Researcher: What surface does the nanobody cover on this target, a bacterial UPF0033 domain-containing protein? Both chains are numbered sequentially, without an antibody scheme.

Target: MVKPGSFKLEDRSYCVDLRGWMCPYPKYMLDPIFEKLPAGGGQVTILVDCPSASTDVPDAARKKGYAVRDVSWINDGEWQIVIDY

Starting nanobody: EVQLVESGGGLVQPGGSLRLSCAASGRTSILYLMGWFRQAPGQEREFVALISRDGRIIDYSDSAKGRFTISRDNAKNTVYLQMNSLKPEDTGVYFCAAGSAEDLGYRYWGQGTQVTVSS

Computed backbone of the complex, before any changes:
Amino acid sequence: MVKPGSFKLEDRSYCVDLRGWMCPYPKYMLDPIFEKLPAGGGQVTILVDCPSASTDVPDAARKKGYAVRDVSWINDGEWQIVIDY
Amino acid sequence: EVQLVESGGGLVQPGGSLRLSCAASGRTSILYLMGWFRQAPGQEREFVALISRDGRIIDYSDSAKGRFTISRDNAKNTVYLQMNSLKPEDTGVYFCAAGSAEDLGYRYWGQGTQVTVSS
Repeated sequence: MVKPGSFKLEDRSYCVDLRGWMCPYPKYMLDPIFEKLPAGGGQVTILVDCPSASTDVPDAARKKGYAVRDVSWINDGEWQIVIDY
Repeated sequence: EVQLVESGGGLVQPGGSLRLSCAASGRTSILYLMGWFRQAPGQEREFVALISRDGRIIDYSDSAKGRFTISRDNAKNTVYLQMNSLKPEDTGVYFCAAGSAEDLGYRYWGQGTQVTVSS
């Protein structure tokens, strides 16, 4: 079941869409996002649309001990952040 | 679904104080972050303050720090913004916003309450 703002891409791979969230909200959503992910590891892709989130979200994930695999520009004003959990 | 209703706005002189309230109703157990944004005429909406459900995360914009205090009453599902030492540049519509942890990033906004600081 897919809800607004998040969906499963494939087995143990998820996308969380935080576009439309004004900074600084995206970086503070990491803890509840990771708490809801299934145990055993996987990957989560986070979409953001504010410039400070494109650096703040990767920084916050690294502080939690997660690996940041990619930070990509996907559109004017939009970023994709890929995190291994 | 979640509904957010702001209150407490009004007209106040420079140096005065106001206390804004944001009452949440509906599926409030899913809410994690709540906070305040404001928008002056002709300006983009800007961050003011936020607080997490357990109160461990609190953040303020530079313009709010030292003058505004955000707090939360979980029994009433209400977030407050105490605004002191108000200035004309604080004038605008103040919006309550909330984010959900259970839906992995869903967001909610209130309709806004007007704050006017003028002599």

Modeller: It covers a largely hydrophobic patch, running from the target's Trp21 and Met22 loop along a helix bearing Tyr25, Tyr28, Met29 and Pro32. All structures and outcomes here are computed, not measured, and real binding may differ.

Researcher: What about tryptophan in place of Ile57, in the binder's CDR2?

Modeller: Ile57 rests against the target's Tyr28. The substitution is predicted to be harmful. No reliable pose emerges, perhaps because the indole is too bulky here.

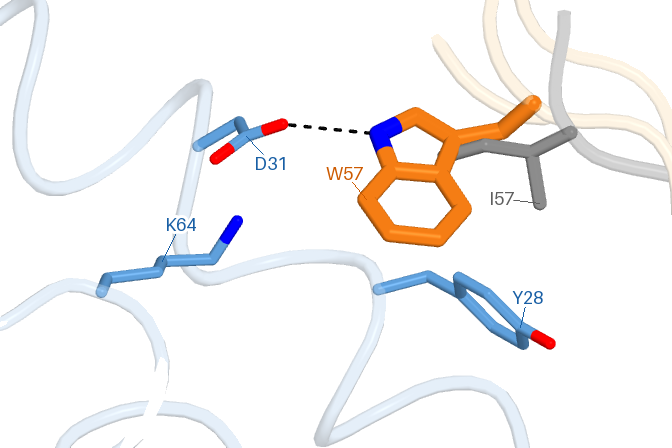
Tryptophan in place of Ile57 near target Tyr28, Asp31 and Lys64, with the old side chain gray, the new orange and the target blue. In every panel, a dashed line is a polar contact in that particular model; only those that persist from model to model count as bonds in the text.

Researcher: And asparagine in place of both Ala98 and Ser100 in CDR3?

Modeller: Both graze the target's Trp21, with Ala98 also near Tyr25 and Ser100 near Met29. Computed binding goes down, and the pose is uncertain. Polar amides may suit this greasy patch poorly, though either could be responsible.

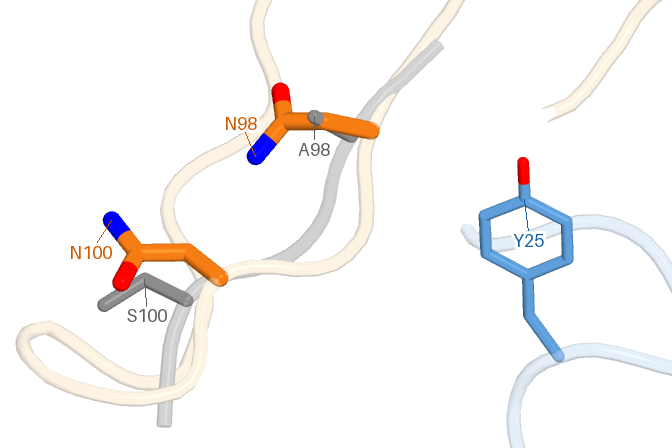
Asparagine in place of Ala98 and Ser100, with target Tyr25.

Researcher: Proline in place of Gly35 in CDR1, with alanine in place of Gly99 in CDR3?

Modeller: Gly35's backbone hydrogen-bonds to the target's Tyr25, while Gly99 skims Trp21 and Tyr25. The pair is predicted to be harmless but no improvement, and is not kept. Pro35 trades the hydrogen bond for packing, and Ala99 meets Trp21. The binder's Tyr32 gains a hydrogen bond to the target's Tyr28 backbone, while Leu33 loses Met29. Gains and losses may cancel.

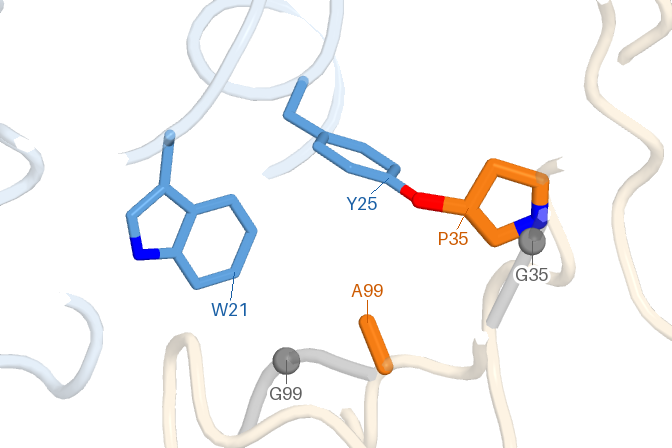
Proline in place of Gly35 and alanine in place of Gly99, with target Trp21 and Tyr25.

Researcher: Phenylalanine in place of Leu104?

Modeller: This CDR3 leucine lies against the target's Val16, Ile33 and Lys36. Predicted binding is about the same, so leucine stays. The ring also reaches Tyr14 and Leu37, and the binder's Glu102 forms a salt bridge with Lys36, but the extra contacts bring no evident benefit.

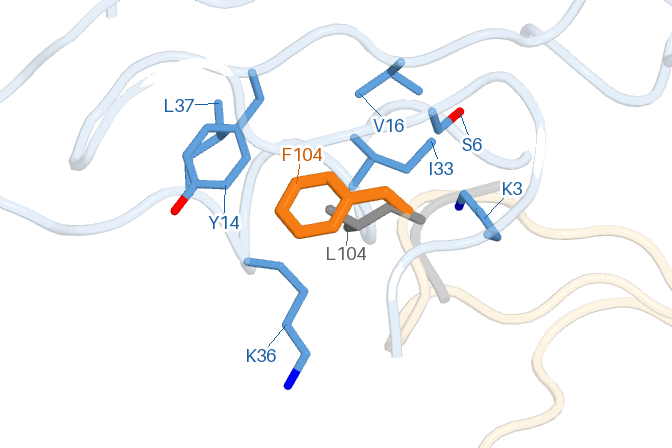
Phenylalanine in place of Leu104, with target residues including Tyr14, Val16, Ile33, Lys36 and Leu37.

Researcher: Arginine in place of Ala98?

Modeller: Ala98 only brushes the target's Trp21 and Tyr25. This variant is expected to reduce affinity and has no dependable pose. Together with the asparagine variant, it suggests little room for larger polar groups here.

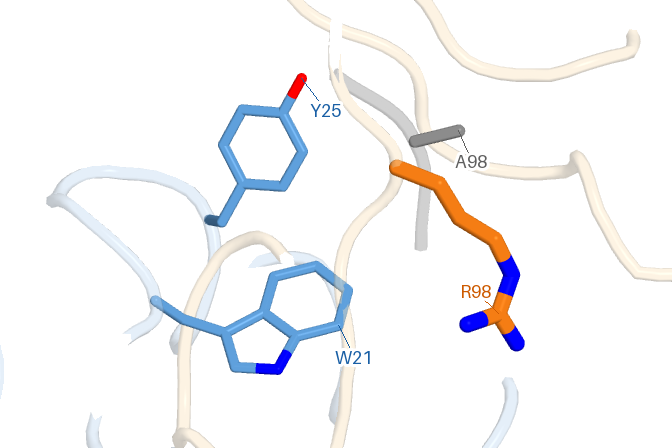
Arginine in place of Ala98, overlaid on the earlier pose, with target Trp21 and Tyr25.

Researcher: Glycine in place of Tyr32, plus isoleucine in place of Leu50?

Modeller: Tyr32 in CDR1 contacts the target's Pro32, and Leu50 in CDR2 nestles against Pro24, Tyr25 and Tyr28. The combination is computed to be unfavorable, with no settled pose. Losing the ring or moving the branch point could each spoil the fit.

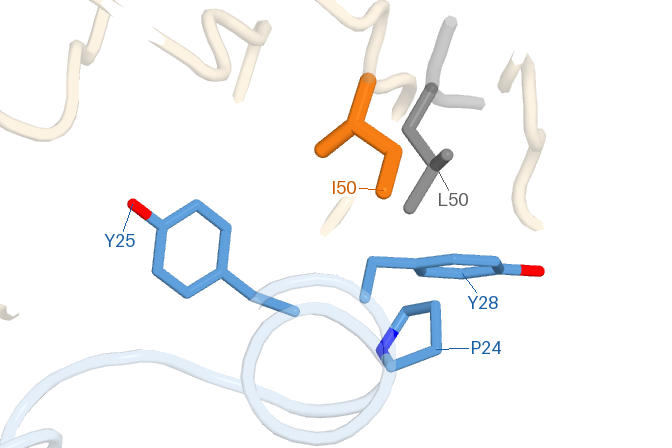
Isoleucine in place of Leu50, with target Pro24, Tyr25 and Tyr28.

Researcher: Phenylalanine in place of Tyr106?

Modeller: This CDR3 tyrosine lightly touches the target's Pro4 and Trp21. Predicted binding is weaker, and the placement is unclear. Those faint contacts do not explain why removing a hydroxyl matters.

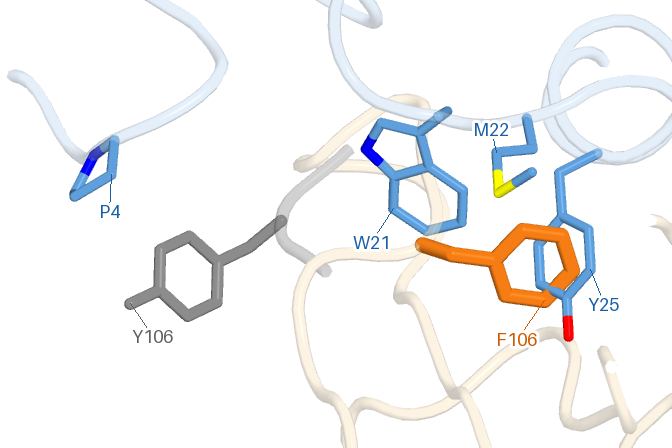
Phenylalanine in place of Tyr106, overlaid on the earlier pose, with target Pro4, Trp21, Met22 and Tyr25.

Researcher: Lysine in place of Tyr32?

Modeller: The tyrosine sits against the target's Pro32. Computed binding goes down, without a trustworthy pose. A flexible, charged chain probably replaces the ring's flat face poorly.

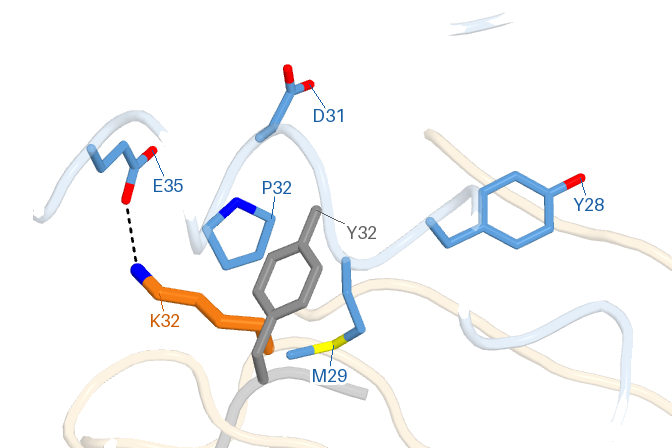
Lysine in place of Tyr32, with target Tyr28, Met29, Asp31, Pro32 and Glu35.

Researcher: Serine in place of Tyr32, with methionine in place of Gly105?

Modeller: Tyr32 covers the target's Pro32, and Gly105 in CDR3 makes a backbone hydrogen bond to Trp21. The pair is predicted to be harmful, and docking is uncertain. The lost ring could account for that, though methionine might also crowd the loop.

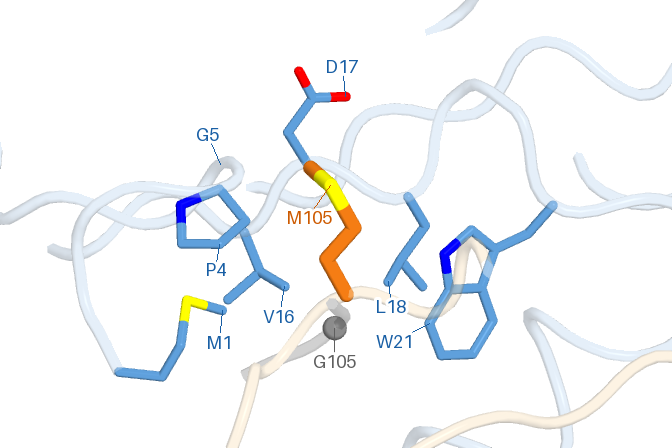
Methionine in place of Gly105, with target residues including Val16, Asp17, Leu18 and Trp21.

Researcher: Glycine in place of Ala101, with arginine in place of Tyr106?

Modeller: In CDR3, Ala101 leans on the target's Pro32, while Tyr106 grazes Pro4 and Trp21. Predicted binding is stronger, making this the best design so far. Gly101 just skims Pro32 and Lys36, and Arg106 skims Trp21. These contacts do not explain the gain, and neither substitution can be credited alone.

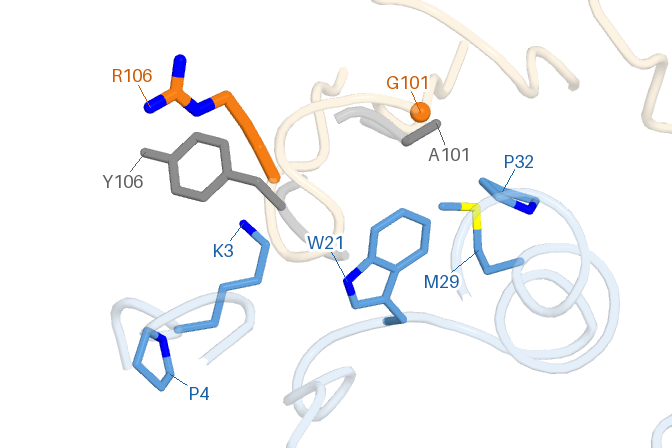
Glycine in place of Ala101 and arginine in place of Tyr106, with target residues including Pro4, Trp21 and Pro32.

Researcher: On that design, valine in place of Asp59 and leucine in place of Glu102?

Modeller: Asp59 in CDR2 touches and hydrogen-bonds to the target's Tyr28, while Glu102 hardly reaches Lys36. Computed binding goes down sharply, leaving no credible pose. Valine cannot make that side-chain hydrogen bond, a plausible cause, although the leucine may contribute.

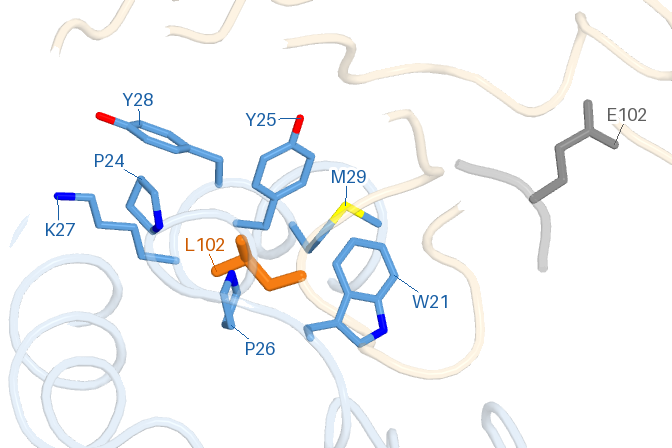
Leucine in place of Glu102, overlaid on the earlier pose, with target residues including Trp21, Tyr25, Tyr28 and Met29.

Researcher: Alanine in place of Gly99, by itself?

Modeller: Gly99 makes only glancing contact with the target's Trp21 and Tyr25. The substitution is predicted to be helpful and joins the best design so far. Ala99 fits against both rings, its methyl probably filling a small gap. The earlier neutral result included Pro35 and had a different CDR3, either of which might have masked this.

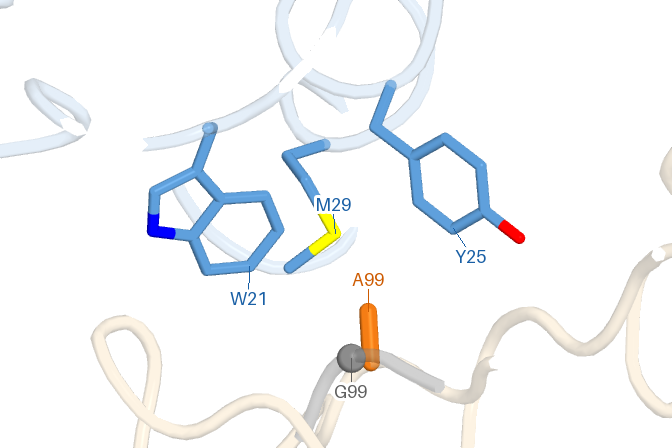
Alanine in place of Gly99, with target Trp21, Tyr25 and Met29.

Researcher: Histidine in place of Tyr32, with tyrosine in place of Leu33?

Modeller: In CDR1, Tyr32 meets the target's Pro32, and Leu33 tucks among Tyr25, Tyr28 and Met29. The variant is expected to reduce affinity greatly and finds no convincing pose. Tyrosine may overfill the leucine's space, but every variant replacing Tyr32 also fares worse, so the cause is unresolved.

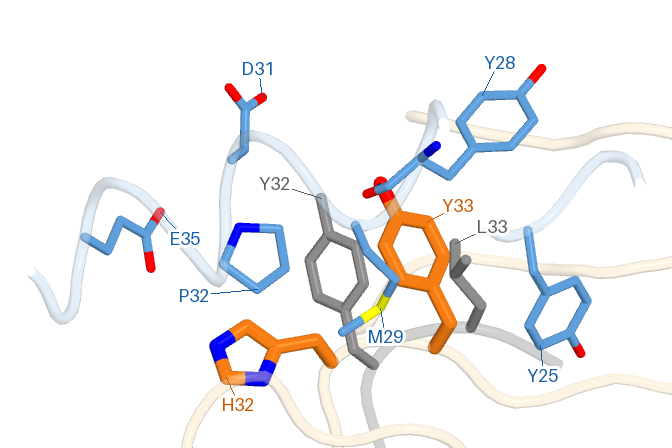
Histidine in place of Tyr32 and tyrosine in place of Leu33, with target residues including Tyr25, Tyr28, Met29 and Pro32.

Researcher: Serine in place of Gly35?

Modeller: In the best design so far, Gly35 only brushes the target's Tyr25. Serine is computed to be unfavorable and makes no consistent target contact. Since proline is tolerated alongside Ala99, polarity may matter more than size.

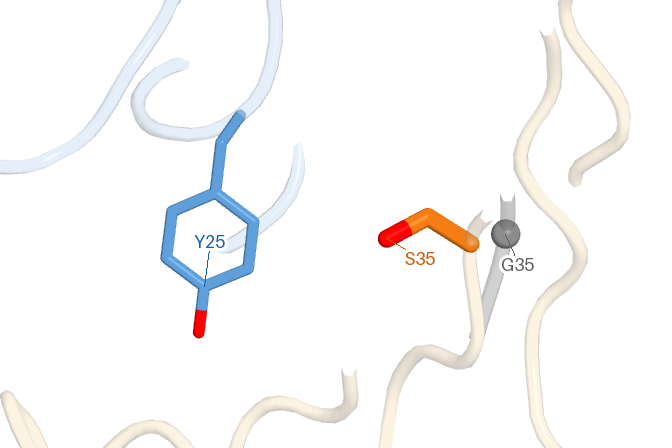
Serine in place of Gly35, with target Tyr25.

Researcher: Alanine in place of Leu50?

Modeller: Leu50 bridges the target's Pro24, Tyr25 and Tyr28. Predicted binding is weaker. Ala50 scarcely reaches Tyr25, probably leaving a cavity. The binder's Ala97 gains packing and a backbone hydrogen bond with Tyr25, and Gly105 a backbone hydrogen bond with Trp21, without making up the loss.

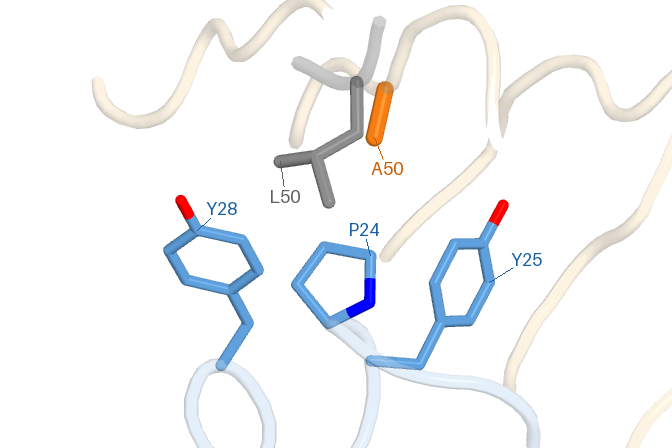
Alanine in place of Leu50, with target Pro24, Tyr25 and Tyr28.

Researcher: Leucine in place of Arg107?

Modeller: This CDR3 arginine lies along the target's Gly20 and Trp21 and hydrogen-bonds to the Gly20 backbone. The substitution is expected to enhance affinity and is kept. Leu107 gives up Gly20 but contacts both Trp21 and Tyr25. The Ala97 and Gly105 contacts return too, but they also appear with Ala50, so nonpolar packing against the two rings is the likelier reason.

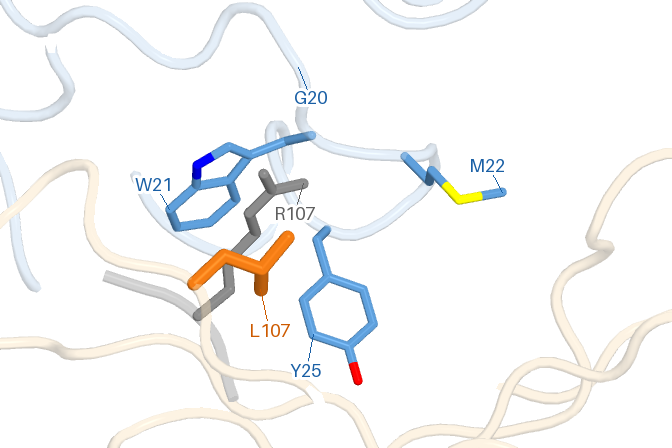
Leucine in place of Arg107, with target Gly20, Trp21, Met22 and Tyr25.

Researcher: Which design is best overall?

Modeller: That last variant, carrying Ala99, Gly101, Arg106 and Leu107. Its predicted binding is far stronger than the starting nanobody's, with moderate confidence in the interface.

Final nanobody: EVQLVESGGGLVQPGGSLRLSCAASGRTSILYLMGWFRQAPGQEREFVALISRDGRIIDYSDSAKGRFTISRDNAKNTVYLQMNSLKPEDTGVYFCAAASGEDLGRLYWGQGTQVTVSS

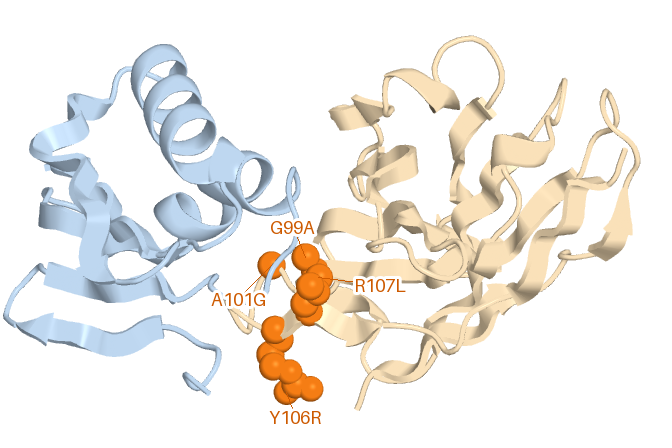
The final complex, with the target pale blue, the binder pale orange and the changed side chains as orange spheres.

Researcher: What does this target want from a binder?

Modeller: The predictions favor nonpolar side chains fitted closely around its aromatic rings: a small alanine at binder position 99 and leucine at 107 against Trp21 and Tyr25, and leucines at 33 and 50 against Tyr25 and Tyr28. They favor keeping the binder's Tyr32 over the target's Pro32, and Ile57 and a hydrogen-bonding Asp59 beside Tyr28. Position 104 accepts leucine or phenylalanine near Val16 and Ile33.

The binder's Gly35, Ala97 and Gly105 supply backbone hydrogen bonds. Its framework residues Phe37, Arg45 and Trp109 cover Met22, and Phe47 meets Pro24, though no variant tests these. Gly101 and Arg106 are supported only as a pair. The predictions argue against shrinking Leu50, replacing Tyr32, a bulky ring at 57, serine at 35 and large polar side chains at 98.